A binder for this site on the gammaproteobacterial UPF0225 protein A3750_17175 had to deal with two kinds of chemistry: aromatic and aliphatic side chains that favor burial, and polar loops and an acidic tail whose hydrogen bonds to water are costly to give up.

The target sequence was: MQSDLCPCGSNTLYSKCCGPIHLGAADAETAEALMRSRYCAFVKMDSGYLIRSWHESTRPSKLTLDATNWIGLKIKSTHKGLPADLEGWVEFVARYKIDGRAHRLKENSYFKKENGTWFYVSAVES

The starting nanobody was: EVQLVESGGGLVQPGGSLRLSCAASGFLFFMYLMSWVRQAPGKGLEWIGVIFPNGKTEYNPSLKSLVTISRDNSKNTLYLQMNSLRAEDTATYYCARAKLDRRDLSKFAMGIWGQGTTVTVSS

Computed backbone of the complex, before any changes:
Amino acid sequence: MQSDLCPCGSNTLYSKCCGPIHLGAADAETAEALMRSRYCAFVKMDSGYLIRSWHESTRPSKLTLDATNWIGLKIKSTHKGLPADLEGWVEFVARYKIDGRAHRLKENSYFKKENGTWFYVSAVES
Amino acid sequence: EVQLVESGGGLVQPGGSLRLSCAASGFLFFMYLMSWVRQAPGKGLEWIGVIFPNGKTEYNPSLKSLVTISRDNSKNTLYLQMNSLRAEDTATYYCARAKLDRRDLSKFAMGIWGQGTTVTVSS
Repeated sequence: MQSDLCPCGSNTLYSKCCGPIHLGAADAETAEALMRSRYCAFVKMDSGYLIRSWHESTRPSKLTLDATNWIGLKIKSTHKGLPADLEGWVEFVARYKIDGRAHRLKENSYFKKENGTWFYVSAVES
Repeated sequence: EVQLVESGGGLVQPGGSLRLSCAASGFLFFMYLMSWVRQAPGKGLEWIGVIFPNGKTEYNPSLKSLVTISRDNSKNTLYLQMNSLRAEDTATYYCARAKLDRRDLSKFAMGIWGQGTTVTVSS
């Protein structure tokens, strides 16, 4: 039961949260939804989804992911990023382990909406 | 503990080339913008450039013809290739972890720095 929960911490099933977005069956409606879907793609090592969801101005031609042990995501705040907006900021903390020790990735991520689709652009200063 | 350790500095003749390395540890290197900055003796800090997680680079226009920044995310290593070196390129070179400025996305801020490696260009 908990193994089927979405890694993004939404407390809903992956198949009803980030799963459809990863499969292309649904679009992320907000910058936050895109951020959550990208976190799950890191958890699942889905580099193809990460590249597809990356804004072309910053998109890598190639992405090799580390087998990082992600252990949680918390959304701290959002600025804009609603369905009607064209840009959004999502501040979050992602937790992971290296050699059994917990670490935090704190980031304020910037997103743009183009032609009805949200894309990740880059980290920005908090 | 976040650490950045530069290496590869030394004495090089004018016109020569040098490749600096910066080994990163204690954080997810592949997720961060990284930057090179230098400081010539008796001078202030001079930004060299930045590299995004995706490998895209932006350079100080005055140094663009001299340098190439690259990264190897699988080795947690940042590189600075310098060519056609001149005496004025003598400096301590630092790597830094960077982020975009919150208010002006065309600008960068550096938060964590290495200790630097010294390059001397002399005949």

Residues are numbered sequentially along each chain, without an antibody numbering scheme. All structures and outcomes were computed, and none was checked by experiment.

At the start, the binder's CDR1 laid L28, F30 and M31 on a patch formed by target F42, L65 and W70. CDR2 met the loop around target T58, and CDR3 followed the target's tail from S122 to S126. Each round applied substitutions to the template, the best design up to that point.

The first round, R102P, ranked worse than the start. This CDR3 arginine had rested against target E125 and S126, and the proline variant could not be placed reliably. Losing both a positive charge and a backbone NH may have mattered, but there were no new contacts to confirm it.

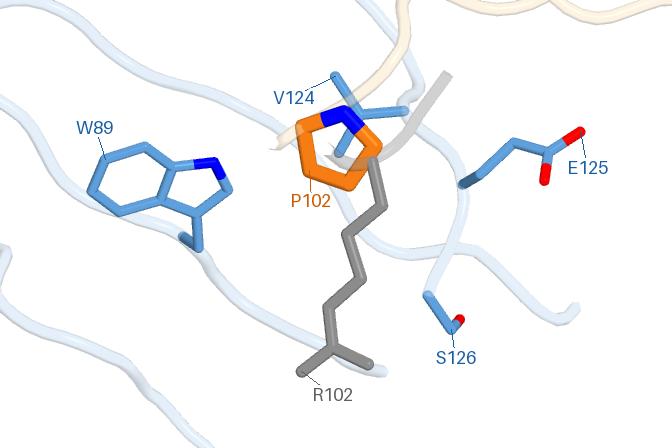
R102P near target W89, V124, E125 and S126, with the old side chain gray, the new one orange and target residues blue. Only one of the repeated predictions is pictured each time, with dashes for its possible hydrogen bonds; only those that persist from model to model count as bonds in the text.

L33F/A109Y ranked far better and became the template. In CDR1, L33 had only grazed target S122, whereas F33 packed against both T58 and S122. In CDR3, Y109 kept alanine's contact with target E125. Binder Y32 also reached target A123, binder P53 replaced F52 against T58, and the backbone of binder R102 gained a hydrogen bond to E125. The larger rings plausibly filled the interface better, though neither could be credited alone.

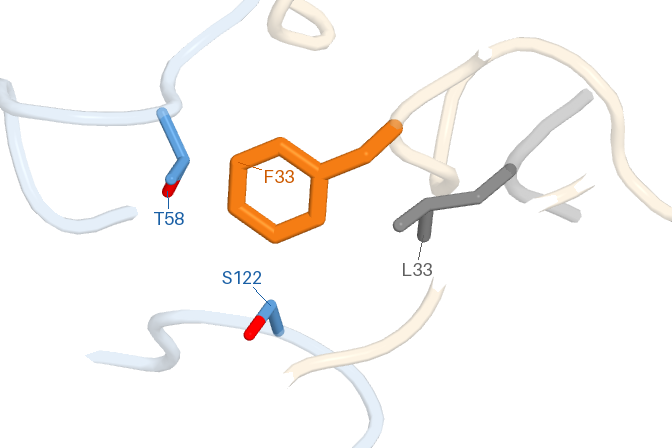
L33F beside target T58 and S122.

F30Y/Y109L was predicted to be harmful. Binder F30 had sat among target F42, W54 and L63, and tyrosine lost the W54 contact. L109 still touched target E125. A hydroxyl may have suited the hydrophobic patch poorly, or the ring at 109 may have been missed.

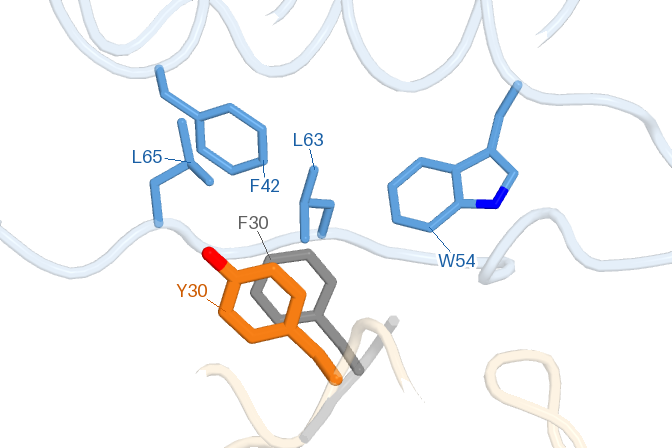
F30Y with target F42, W54, L63 and L65.

D101G was predicted to be harmless, ranking about level, and the template stayed. Glycine removed a negative charge near target E125 but scarcely touched the tail. Binder R102 and R103 gained contacts while K99 and L100 lost some, including a backbone hydrogen bond to target A123, so any relief from repulsion may have been offset.

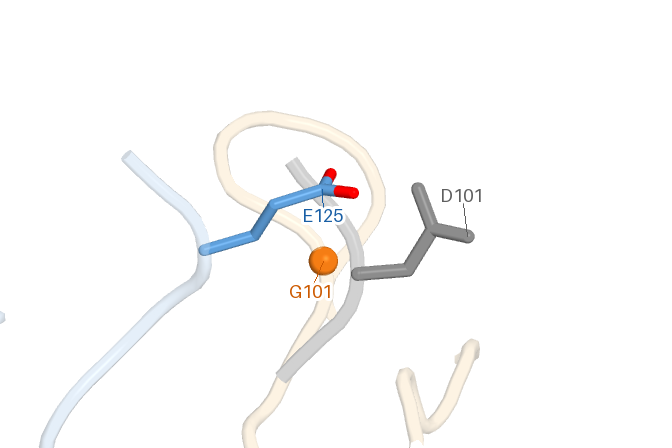
D101G next to target E125.

G26A/F52R was inferior by the score. Binder position 26 remained at the fringe of target Y96. In CDR2, R52 formed a hydrogen bond to the backbone of target S57, which phenylalanine had only brushed. However, binder K99 and R102 lost contacts with target E125, suggesting that one new bond did not repay a looser fit along the tail.

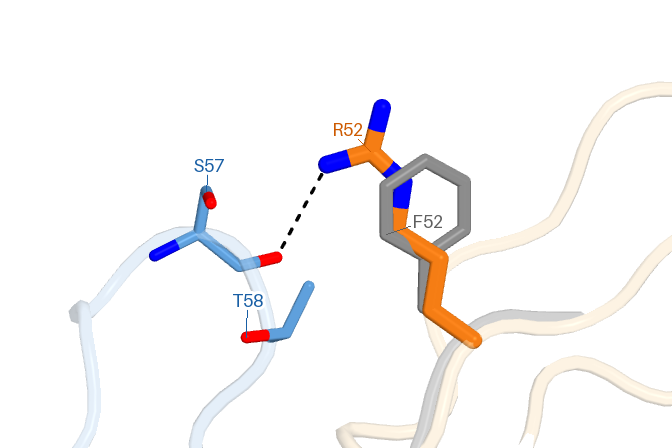
F52R beside target S57 and T58.

N54R/L100H ranked far worse. Binder N54 had hydrogen-bonded to the backbone of target E56 and S57, while L100 had paired its backbone with target A123 and E125 and leaned on V124. The variant had no dependable pose, so the damage could not be assigned to either site.

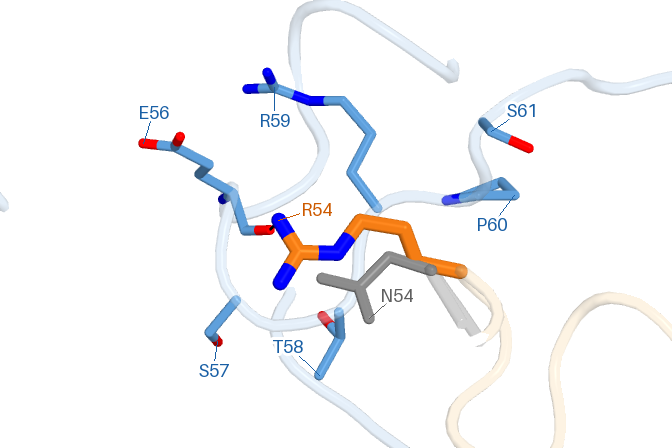
N54R at the target loop from E56 to S61.

F33Y/D101S was about equal by the score and was not kept. Y33 retained target S122 but lost T58, and S101 made only glancing contact with target V124 and E125. Again, removing the aspartate brought no net gain, which suggested that its repulsion cost little.

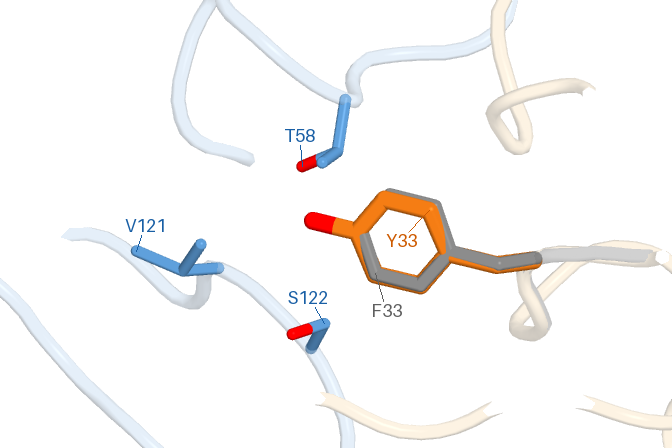
F33Y with target T58, V121 and S122.

The K99H/D101H variant was expected to be a much weaker binder. K99 had lain along target A123, V124 and E125, and the shorter histidine hardly reached them. H101 did hydrogen-bond to E125. Since position 101 had tolerated other changes, the lost lysine packing was the likelier cause, although it was not tested alone.

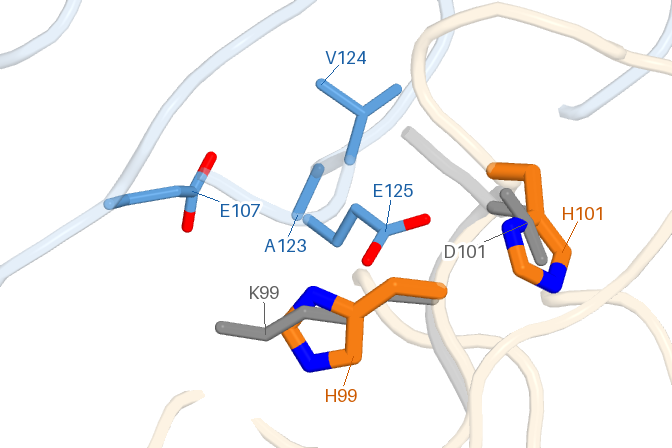
K99H and D101H near target E107, A123, V124 and E125.

N54P was predicted to be very harmful. Proline touched target T58 and R59 but could not donate asparagine's hydrogen bonds to the E56 and S57 backbone. CDR3 also lost contacts with the target's tail. This single substitution suggested that the small polar amide helped seat the whole binder, though proline may also have distorted CDR2.

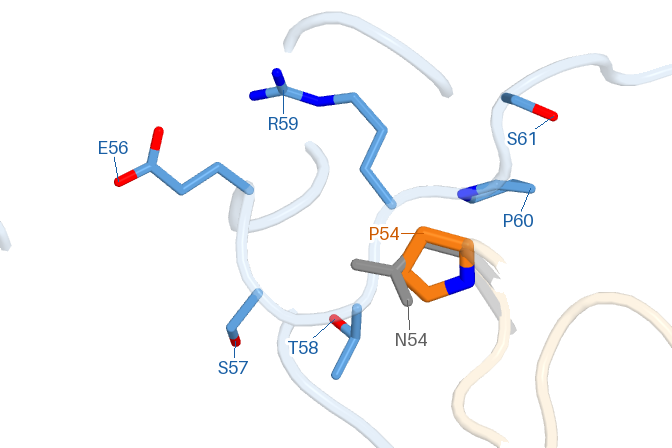
N54P alongside target residues E56 through S61.

G111D ranked better and was carried forward. Neither residue at this CDR3 position made a lasting contact with the target, and binder L28 and Y32 lost their packing on target F42 and A123, respectively. The contacts did not explain the gain.

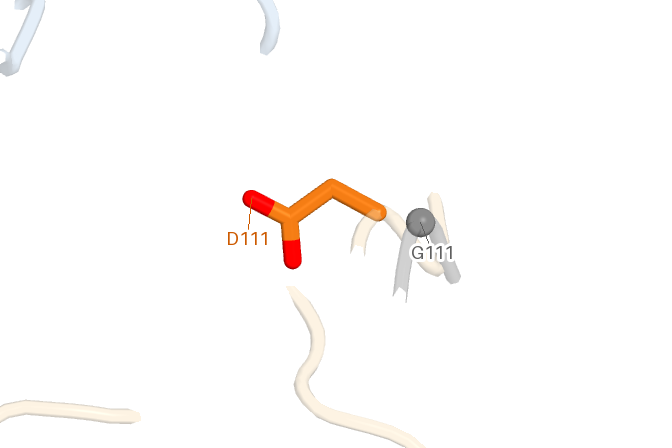
G111D, with no target residue close enough to draw.

F30Y/R102Y was far inferior to this new template by the score. Y30 kept all three of phenylalanine's partners. Y102 lay against target V124 and E125 but lacked arginine's hydrogen bonds to E125 and the S126 backbone. That pointed toward position 102, without clearing the added hydroxyl at 30.

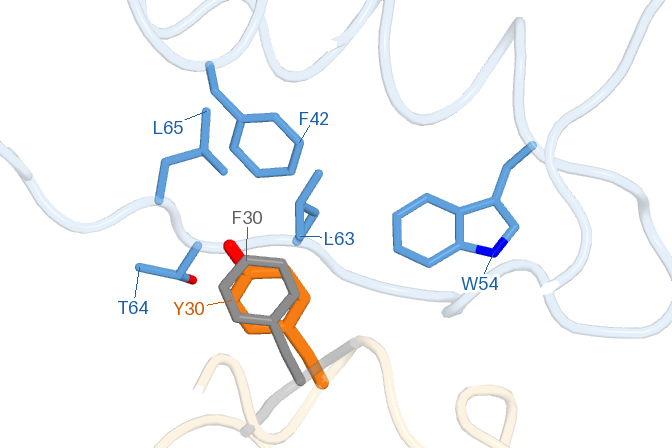
F30Y among target F42, W54, L63, T64 and L65.

With L100T, the design was expected to be a weaker binder. Threonine preserved the backbone pairing with target E125 but lost that with A123, along with leucine's packing on S122 and V124. A longer nonpolar side chain apparently helped hold the two backbones together.

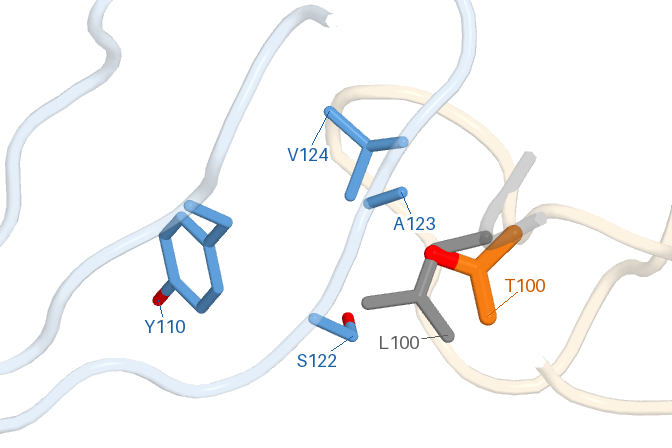
L100T near target Y110, S122, A123 and V124.

L100R ranked far worse. Arginine gave up the same leucine contacts as threonine, and binder L105 came away from target V124. Length and a charge complementary to the tail were thus insufficient, and both substitutions fitted a need for hydrophobic packing here.

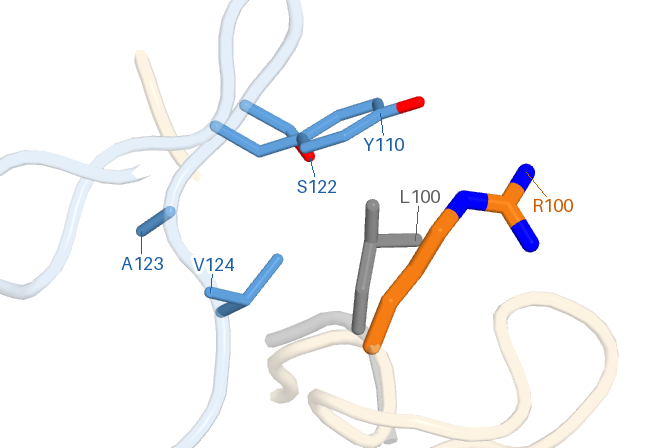
L100R near target Y110, S122, A123 and V124.

G26L/Y109F was predicted to be helpful, and both substitutions entered the template. L26 exchanged glycine's backbone hydrogen bond to target Y96 for light contact with Y96 and I98, and binder L28 regained target F42. F109 still lay against target E125, so that contact needed no hydroxyl. Better seating of CDR1 was a possible explanation, but the two effects were not separated.

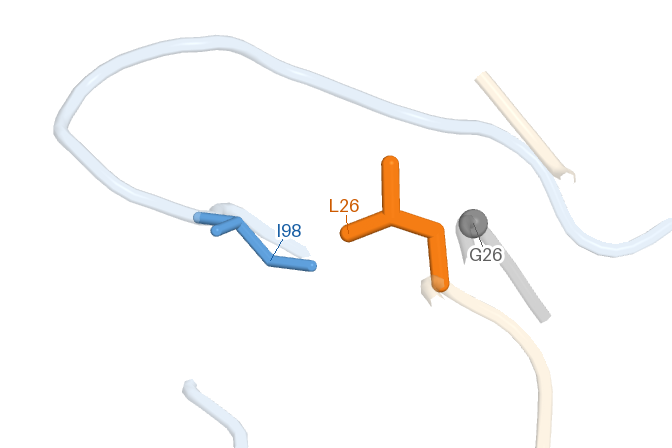
G26L beside target I98.

K99R/R102I was predicted to be strongly harmful. R99 maintained lysine's packing on target A123 and V124. In the template, R102 had made a salt bridge with target E125 and hydrogen bonds to E125 and S126, whereas I102 touched only target W89. Losing this polar network was the more evident explanation.

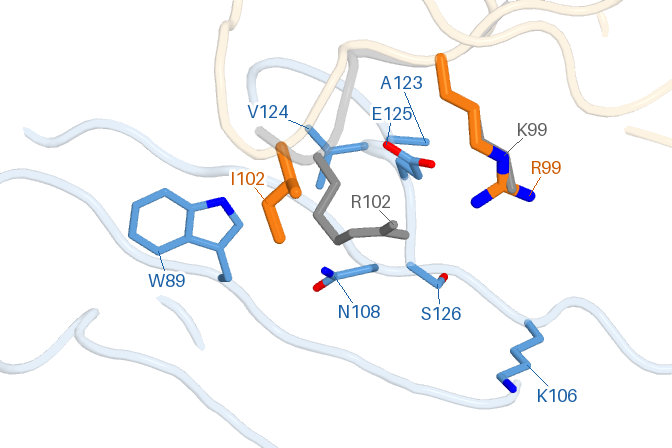
K99R and R102I with target W89, K106, N108 and A123 through S126.

N54W/R102F ranked far worse and yielded no trustworthy pose. Bulky aromatics had replaced the binder's hydrogen bond donor to the target S57 backbone and its salt bridge partner for E125. The outcome agreed with earlier rounds at both positions, but their shares were unknown.

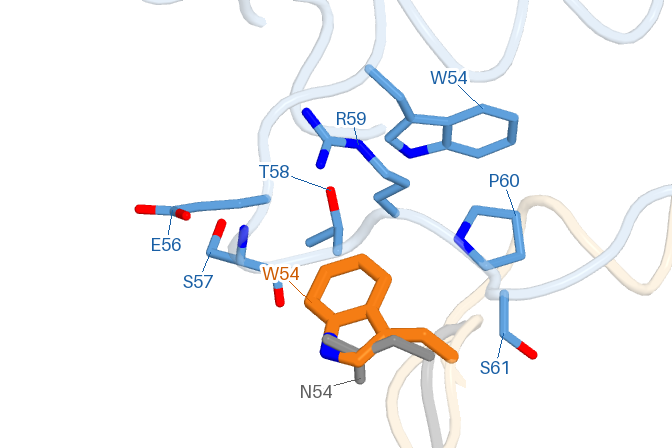
Binder N54W, laid onto the earlier design's pose, near target W54 and E56 through S61.

F30Y/F33N was far inferior by the score. Y30 traded target W54 for L65, while N33 hydrogen-bonded to target S122 but gave up the ring's packing on T58 and S122. The polar bond was probably poor compensation for lost packing, though either substitution could have contributed.

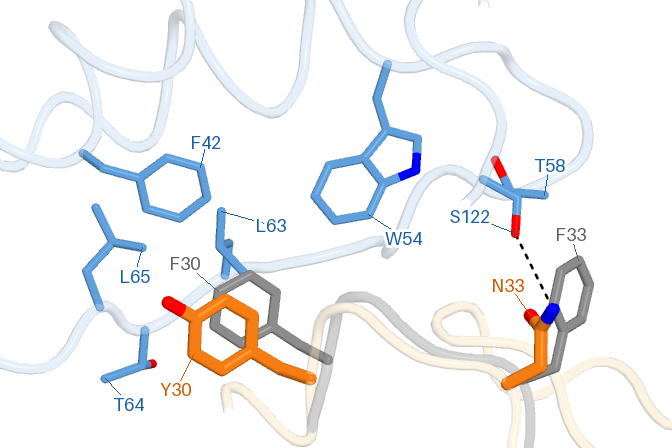
F30Y and F33N with target F42, W54, T58, L63, T64, L65 and S122.

The best design overall was the template left by round 14. It carried G26L/L33F/A109F/G111D relative to the start, ranked far better than the start, and had a confidently predicted interface.

Its sequence was: EVQLVESGGGLVQPGGSLRLSCAASLFLFFMYFMSWVRQAPGKGLEWIGVIFPNGKTEYNPSLKSLVTISRDNSKNTLYLQMNSLRAEDTATYYCARAKLDRRDLSKFFMDIWGQGTTVTVSS

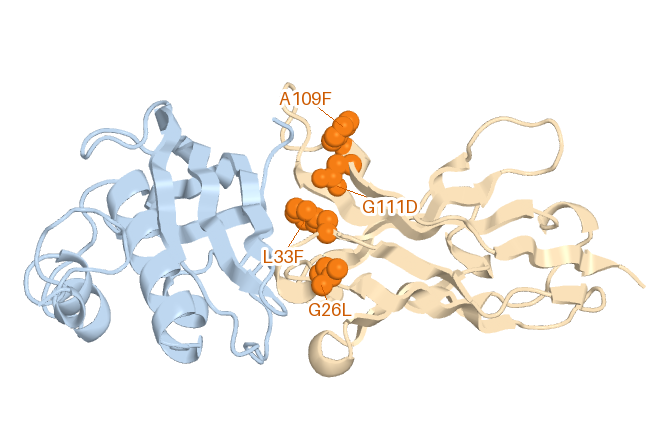
The final complex, with the target pale blue, the binder pale orange and side chains that differ from the start as orange spheres.

The predictions favored a binder that matched each part of this site with its own chemistry. In CDR1, that meant hydrophobic L28, F30 and M31 over target F42, W54, L63 and W70, and an aromatic ring at 33 against target T58 and S122. In CDR2, it meant a small asparagine at 54 donating a hydrogen bond to the target's loop backbone. Along the target's tail, the preferred CDR3 had a long side chain at 99, leucine at 100 supporting the backbone pairing, arginine at 102 engaging E125 and S126, and a ring at 109. Binder D111 was favored for reasons the contacts did not show, L26 was assessed only in a pair, and position 101 tolerated small neutral residues.

The predictions disfavored polar replacements for binder L100, proline at 54, and every variant lacking R102. Bulky residues at 54, tyrosine at 30, asparagine at 33 and histidine at 99 also looked best avoided, although each was seen only alongside another substitution.